# Antibody Fv designs against a Neisseria gonorrhoeae glycosyltransferase

The target was a glycosyltransferase family 2 protein from Neisseria gonorrhoeae.

Target sequence: MQPLVSVLICAYNVEKYFAQSLAAVVNQTWRNLDILIVDDGSTDGTLAIAKDFQKRDSRIKILAQAQNSGLIPSLNIGLDELAKSGGGGYIARTDAEDIASP

Starting Fv, numbered sequentially along each chain: VH: EVQLQQSGAELVKPGASVKLSCTASGFTITRYSMHWVKQRPEQGLEWIGRIYARNGDIKYDPKFQGKATITADTSSNSAYLQLSSLTSEDTAVYYCSRDGITFPLGYWGQGTLVTVSA VL: DIQMTQSPSSLSASLGGKVTITCKASQDVLYYLAWYQHKPGKGPRLLIHYGDDLEPGIPSRFSGSGSGRDYSFSISNLEPEDIATYYCLQGRDLFTFGGGTKLEIK

A model of the two together, with the target as the first chain:
Amino acid sequence: MQPLVSVLICAYNVEKYFAQSLAAVVNQTWRNLDILIVDDGSTDGTLAIAKDFQKRDSRIKILAQAQNSGLIPSLNIGLDELAKSGGGGYIARTDAEDIASP
Amino acid sequence: EVQLQQSGAELVKPGASVKLSCTASGFTITRYSMHWVKQRPEQGLEWIGRIYARNGDIKYDPKFQGKATITADTSSNSAYLQLSSLTSEDTAVYYCSRDGITFPLGYWGQGTLVTVSA
Amino acid sequence: DIQMTQSPSSLSASLGGKVTITCKASQDVLYYLAWYQHKPGKGPRLLIHYGDDLEPGIPSRFSGSGSGRDYSFSISNLEPEDIATYYCLQGRDLFTFGGGTKLEIK
């Protein structure tokens, strides 16, 4: 039985490689994931990529912001949302192609 | 509580200019984009433009370039729409709107009627 | 610029019924698509954002769907308060409203 791992992904204007990053997360050998994507006011296809993945994977939740606020505010928004569910987690950023890992 | 209070109705003559105001309470206008939207009688909504006062970024729909001027005054916490060279086509209700947290145009004022009549 | 074609321009439906309104964009709007309700004498009200996400405080009988260039908006279990004009809005490239749909309850 795998314990739940919460994955926090903050994204901003990363359409060029975000699908590769999300594919790596959803295909992790650790299957019991709770994936929260915070879209920090993207103006490109980043949000659309996230929504398309969400349609295929129910572990994915999306928090979209109307305007870019930066990495630290986006992390705080994501951490506050994860705290509501009582989940722990690993924090990952997609701008460096980081992949969530326990 | 977020509120947008718009200035009162205007009756103006063709060829004149008018300046409409939208005063914000419950937030500081430098934190959000402020939009203006036009609705002519028995017609739909048209987006005019927006201003992000923090960095001075202003965008207009091309149809309103040269007709509309959007400004903001942080000391009065207000956004403004100036319409120039008025014609009967400018008779409409004009709305101001602020971006919501998750999507643009989330909060709206009550509208200001501008009537252009000879 | 992105053009929005909204259909139909008017609807008449019964209380408790369901209606569906569509918007087609001239280009992919990448889920930057919202639905608004507009009643005379009031400012528009945001109902649905990013194609299918319900705005907080809006009843779940309102729904949105679609992707790319093609989006739909539905109201189920129609109530008298739903008499209004409804608009889609694209936000990918500047902002463009659809032509609107006037809803009447017969």

None of these binders was made or assayed; all structures and binding effects are predictions.

## Design 1: VH Y32P/VH Y52F/VL D53R

Relative to the starting sequence, these replacements were predicted to strongly disfavor complex formation. VH Tyr32 had made no steady contact, VH Tyr52 had rested against target Gln67, and VL Asp53 had formed a salt bridge with target Lys51. The variant could not be docked reliably. Arginine beside Lys51 may have been repelled, although proline could also have distorted CDR-H1.

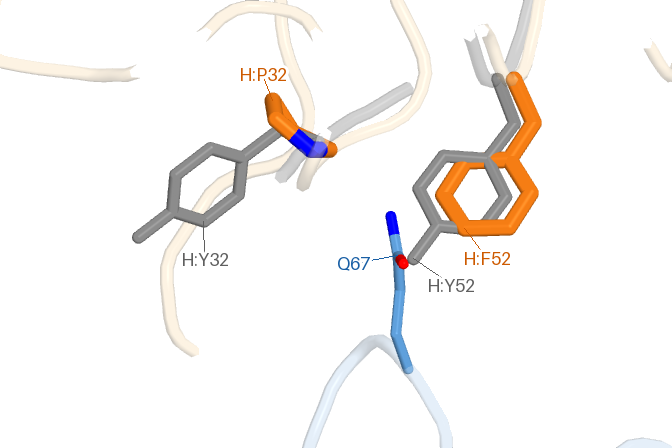
VH Y52F and VH Y32P near target Gln67, overlaid on the parent pose, with old side chains gray, new ones orange and target residues blue. The close-ups each come from a single predicted structure, whose polar contacts are dashed; the text goes by what most predictions agree on, which may be fewer bonds.

## Design 2: VH S33Y

The prediction for VH S33Y was a probable improvement, and it became the parent sequence. Serine at this CDR-H1 position had only grazed target Gln67. Tyrosine lay against that residue and hydrogen-bonded to it through the backbone, while VH Thr102 gained a main-chain hydrogen bond with target Ala66. The larger ring plausibly filled space beside this target loop and helped align the neighboring backbones.

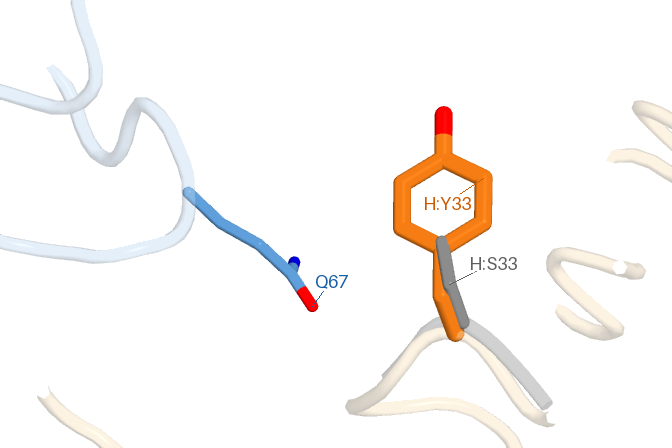
VH S33Y beside target Gln67.

## Design 3: VH T102Q/VH P104W/VL Y50Q

In the model, this variant appeared to bind much less tightly than the parent sequence. VH Thr102 had contacted target Ala64 and Ala66, which VH Pro104 also brushed. VL Tyr50 had covered target Leu47, Lys51 and Ala64, with a backbone hydrogen bond to Lys51. No dependable pose remained. Glutamines may have suited this largely nonpolar patch poorly, or tryptophan may have disrupted CDR-H3.

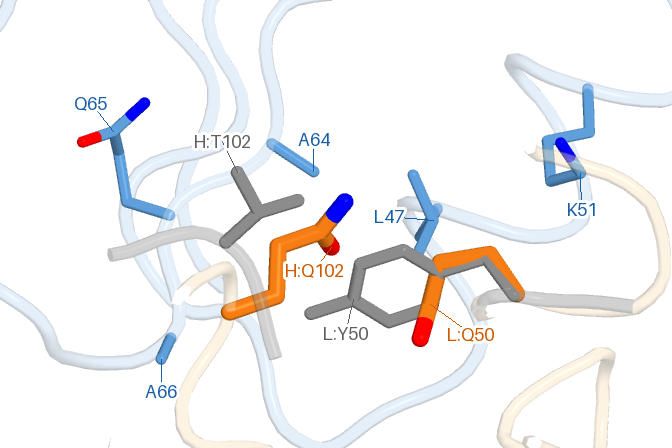
VH T102Q and VL Y50Q overlaid on the parent pose, with target Leu47, Lys51, Ala64, Gln65 and Ala66.

## Design 4: VH Y52W/VH D99S/VL Y32D

Computationally, this mutant looked like a large step backward. VH Tyr52 and VH Asp99 had only light contact around target Gln67 in the parent sequence, whereas VL Tyr32 hydrogen-bonded to the backbone of target Ser42 and Asp44. The new binding mode was unresolved. Aspartate lacks tyrosine's reach and would bring negative charge toward Asp44, but either VH replacement could also have contributed.

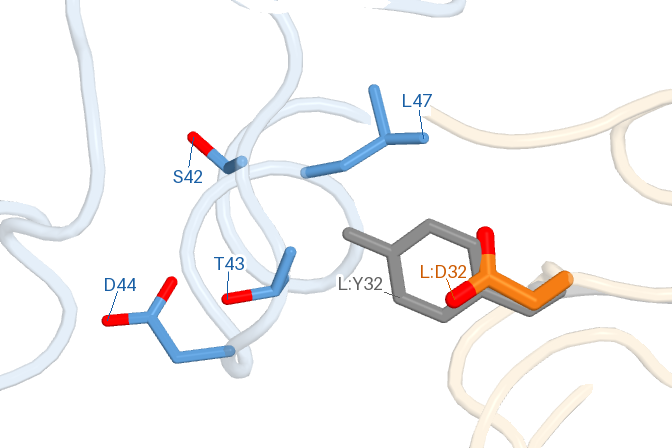
VL Y32D overlaid on the parent pose, with target Ser42, Thr43, Asp44 and Leu47.

## Design 5: VL D53K

Carrying VL D53K, the binder was predicted to bind far worse than the parent sequence. Asp53 in CDR-L2 had paired with Lys51 on the target helix, and with lysine there the model found no convincing complex. The likely cause was the exchange of an attractive charge pair for a repulsive one. The same chemistry could account for Design 1, which placed arginine here.

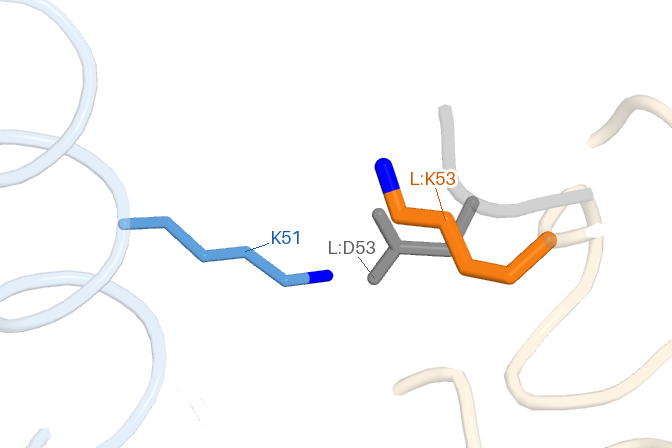
VL D53K beside target Lys51.

## Design 6: VH R31Q/VH F103S/VL Y50R

These replacements seemed, in the prediction, to weigh heavily against complex formation. VH Arg31 and VH Phe103 had been marginal neighbors of target Gln67 and Ala66, respectively, while VL Tyr50 spanned the target's helix and strand. The variant's placement was uncertain. Arginine at VL 50 would remove an aromatic surface and add positive charge near target Lys51, though losing Phe103 might also have loosened CDR-H3.

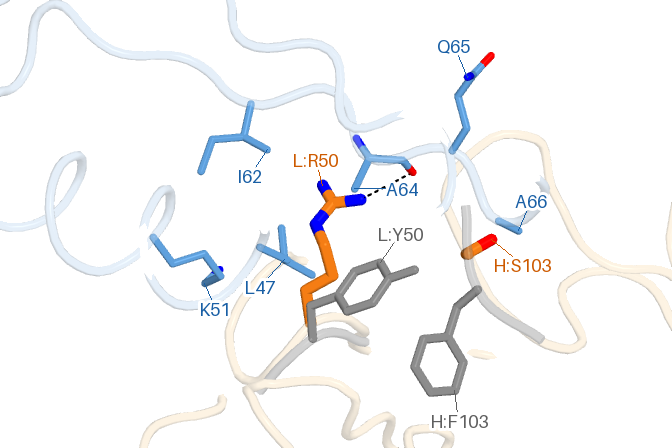
VL Y50R and VH F103S with target Leu47, Lys51, Ile62, Ala64, Gln65 and Ala66.

## Design 7: VH T102V

The computed verdict on VH T102V was a probable wash, so the parent sequence was kept. Like threonine, valine sat against target Ala64 and made a main-chain hydrogen bond with target Ala66. The two side chains share a branched shape, with a methyl in valine where threonine has a hydroxyl. That hydroxyl therefore appeared dispensable.

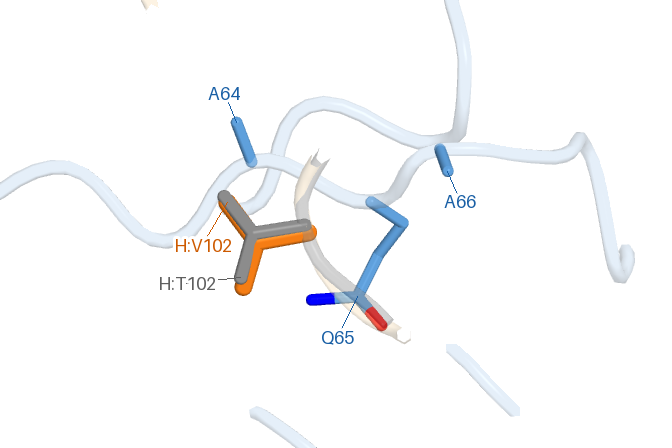
VH T102V with target Ala64, Gln65 and Ala66.

## Design 8: VH I101W/VH T102F/VL D52W

By prediction, this variant may well have bound less tightly than the parent sequence. VH Trp101 kept isoleucine's main-chain bond with target Ala66 and reached target Ile77. VH Phe102, however, lost threonine's bond to Ala66 and only skimmed target Leu63 through Ala66. VL Trp52 lay against target Lys51 and Lys55, giving up aspartate's salt bridge to Lys51.

Elsewhere, VH Asp99 gained a hydrogen bond to target Gln67, and VL Tyr31 shifted its packing from target Lys55 to target Asp52. The added aromatic surface apparently did not compensate for the lost backbone pairing and salt bridge.

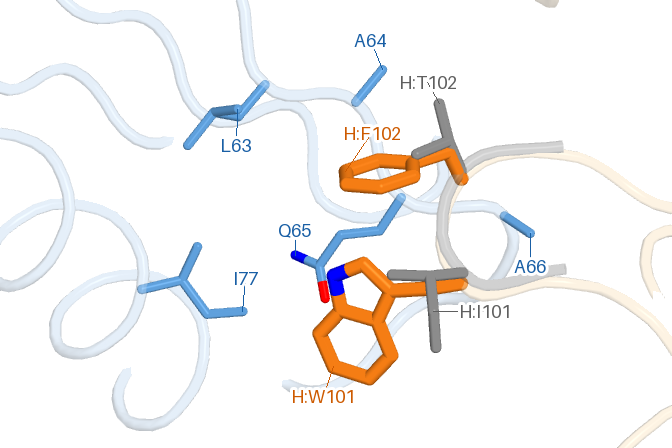
VH I101W and VH T102F with target Leu63, Ala64, Gln65, Ala66 and Ile77.

## Design 9: VH R31K/VH D99N/VH T102I

As modelled, this mutant looked like an improvement, and it became the new parent sequence. VH Arg31 and VH Asp99 had been only loosely engaged with the target loop. Now VH Lys31 hydrogen-bonded to target Gln67 through its backbone, and VH Asn99 bonded to Gln67 while resting on target Ala66. VH Ile102 preserved threonine's contacts with Ala64 and Ala66, and VH Pro104 settled against Ala66.

Asparagine can both donate and accept hydrogen bonds, which may suit a glutamine partner. Still, the three replacements arrived together, so none could be credited individually.

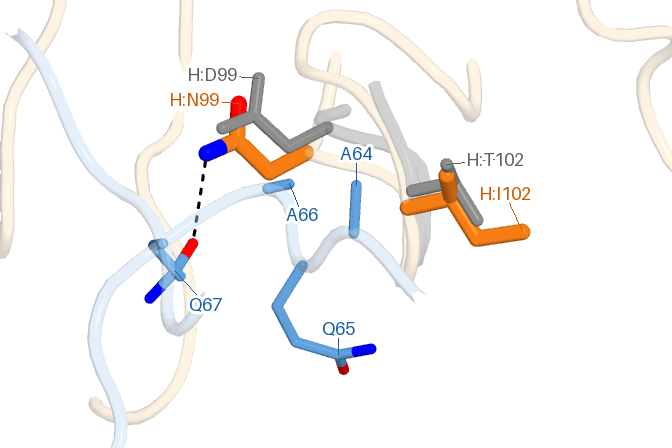
VH T102I and VH D99N with target Ala64, Gln65, Ala66 and Gln67.

## Design 10: VH Y33D/VH I102S/VH F103R

With these replacements, the binder was expected to bind far worse than the parent sequence. VH Tyr33 had lain against target Gln67, VH Ile102 against Ala64, and VH Phe103 at the edge of Ala66. No trustworthy complex emerged. Exchanging aromatic and aliphatic side chains for polar or charged ones probably stripped away the packing around the backbone hydrogen bonds.

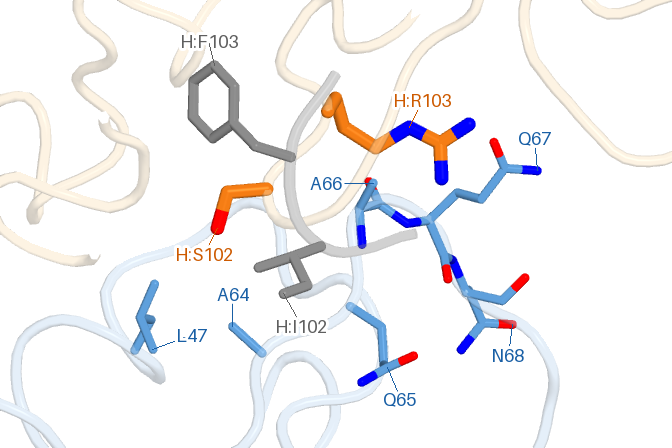
VH I102S and VH F103R overlaid on the parent pose, with target Leu47, Ala64, Gln65, Ala66, Gln67 and Asn68.

## Design 11: VH Y32R/VL L30F/VL D53Q

Relative to the parent sequence, this combination was predicted to sharply disfavor complex formation. VH Tyr32 had been peripheral to target Gln67, VL Leu30 had rested on target Ala48, and VL Asp53 had paired with target Lys51. The model could not place the variant with confidence. Neutral glutamine cannot form that salt bridge, and phenylalanine may have crowded the helix, but these effects were not separated.

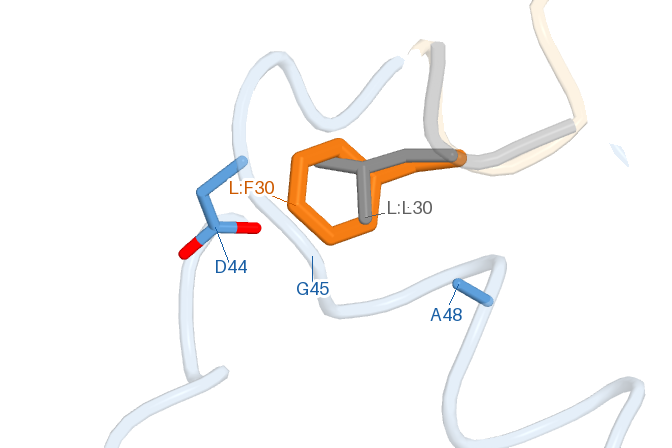
VL L30F with target Asp44, Gly45 and Ala48.

## Design 12: VH P104S/VL Y32L/VL D53G

The calculation pointed to a probable severe impairment. VH Pro104 had contacted target Ala66, and VL Tyr32 had lain against target Thr43 while bonding to the backbone on either side. The variant had no well-defined pose. Leucine lacks the hydroxyl for such bonds, glycine at VL 53 offers target Lys51 no charge, and serine is more flexible than proline. Any of these could have mattered.

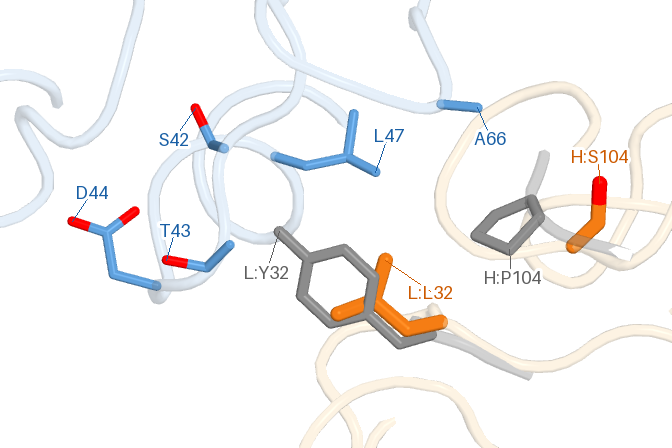
VL Y32L and VH P104S overlaid on the parent pose, with target Ser42, Thr43, Asp44, Leu47 and Ala66.

## Design 13: VH N99S

Taken alone, VH N99S was predicted to bind much less tightly than the parent sequence. Asn99 had packed against target Ala66 and hydrogen-bonded to Gln67, whereas serine yielded no reliable docking. Although polar, serine may have been too short to serve both roles. Aspartate, similar in size to asparagine, had supported a complex earlier.

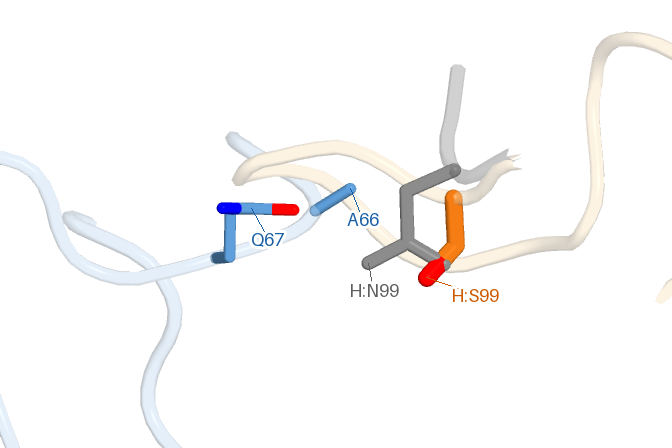
VH N99S overlaid on the parent pose, with target Ala66 and Gln67.

## Design 14: VH K31M/VL L30N/VL Y31R

In the prediction, this mutant looked like a major setback. VH Lys31 had bonded to target Gln67, and VL Leu30 had covered target Ala48. VL Tyr31 had stretched along Ala48, Lys51 and Lys55 and hydrogen-bonded to target Asp52. The resulting arrangement was uncertain. Arginine near the target lysines and asparagine against alanine were plausible liabilities, though neither was examined alone.

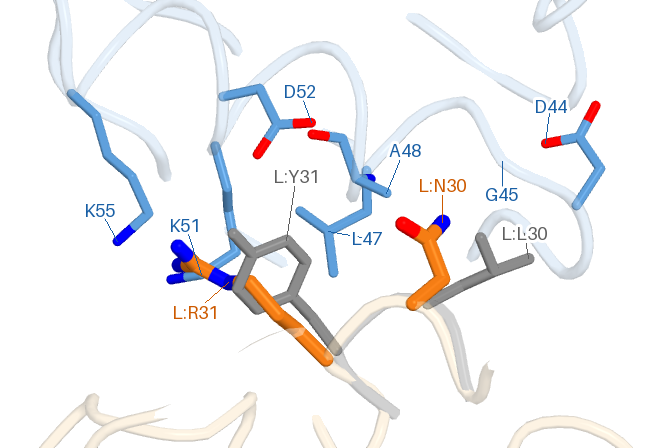
VL Y31R and VL L30N overlaid on the parent pose, with target Asp44, Gly45, Leu47, Ala48, Lys51, Asp52 and Lys55.

## Design 15: VH N99G

Carrying VH N99G, the binder was computed to bind far worse than the parent sequence. Glycine removed the side chain that had met target Ala66 and Gln67, and no credible pose was found. Together with the serine result, this suggested that VH 99 needed a polar side chain with sufficient reach.

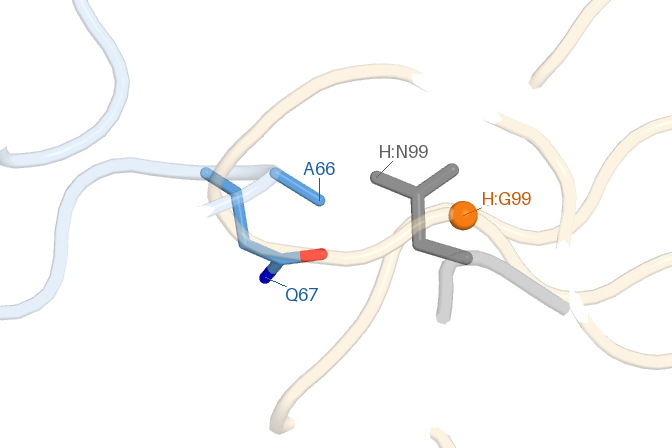
VH N99G overlaid on the parent pose, with target Ala66 and Gln67.

## The final design and the target's preferences

Design 9 was the best overall, carrying VH R31K/S33Y/D99N/T102I with VL unchanged. Its interface was modelled with confidence, and it was predicted to bind far better than the starting Fv.

Final sequence: VH: EVQLQQSGAELVKPGASVKLSCTASGFTITKYYMHWVKQRPEQGLEWIGRIYARNGDIKYDPKFQGKATITADTSSNSAYLQLSSLTSEDTAVYYCSRNGIIFPLGYWGQGTLVTVSA VL: DIQMTQSPSSLSASLGGKVTITCKASQDVLYYLAWYQHKPGKGPRLLIHYGDDLEPGIPSRFSGSGSGRDYSFSISNLEPEDIATYYCLQGRDLFTFGGGTKLEIK

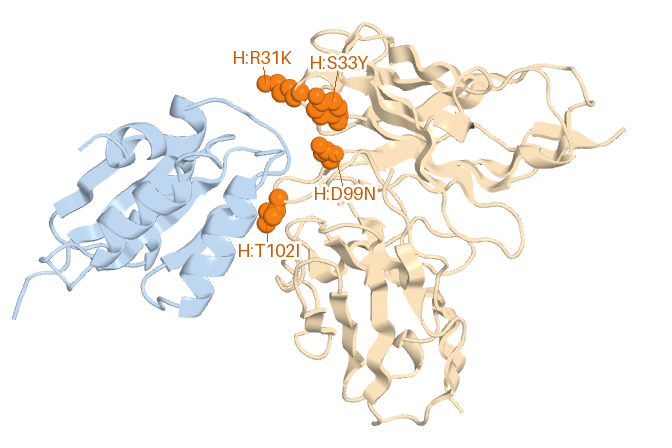
The whole final complex, with the target pale blue, the binder pale orange and side chains differing from the start as orange spheres.

Along target Ala64 to Gln67, the predictions favored backbone pairing supported by close packing. Tyrosine at VH 33 helped on its own. VH 99 suited asparagine, with aspartate tolerated, and VH 102 accepted the branched threonine, valine or isoleucine. VH Lys31, Ile101 and Pro104 completed this part of the interface.

At the target helix, the predictions favored acidic partners for the lysines: VL Asp53 for Lys51, and VL Asp52 for Lys51 and Lys55. VL Leu30, Tyr31 and Tyr50 supplied nonpolar and aromatic cover, while VL Tyr32 bonded to the target's Ser42 to Asp44 loop. Support for keeping those four came from their contacts and from combined replacements only.

The clearest things to avoid were positive charge at VL 53 and serine or glycine at VH 99. Less certainly, the predictions also argued against losing the VL tyrosines or adding bulky aromatics at the expense of a salt bridge or backbone hydrogen bond.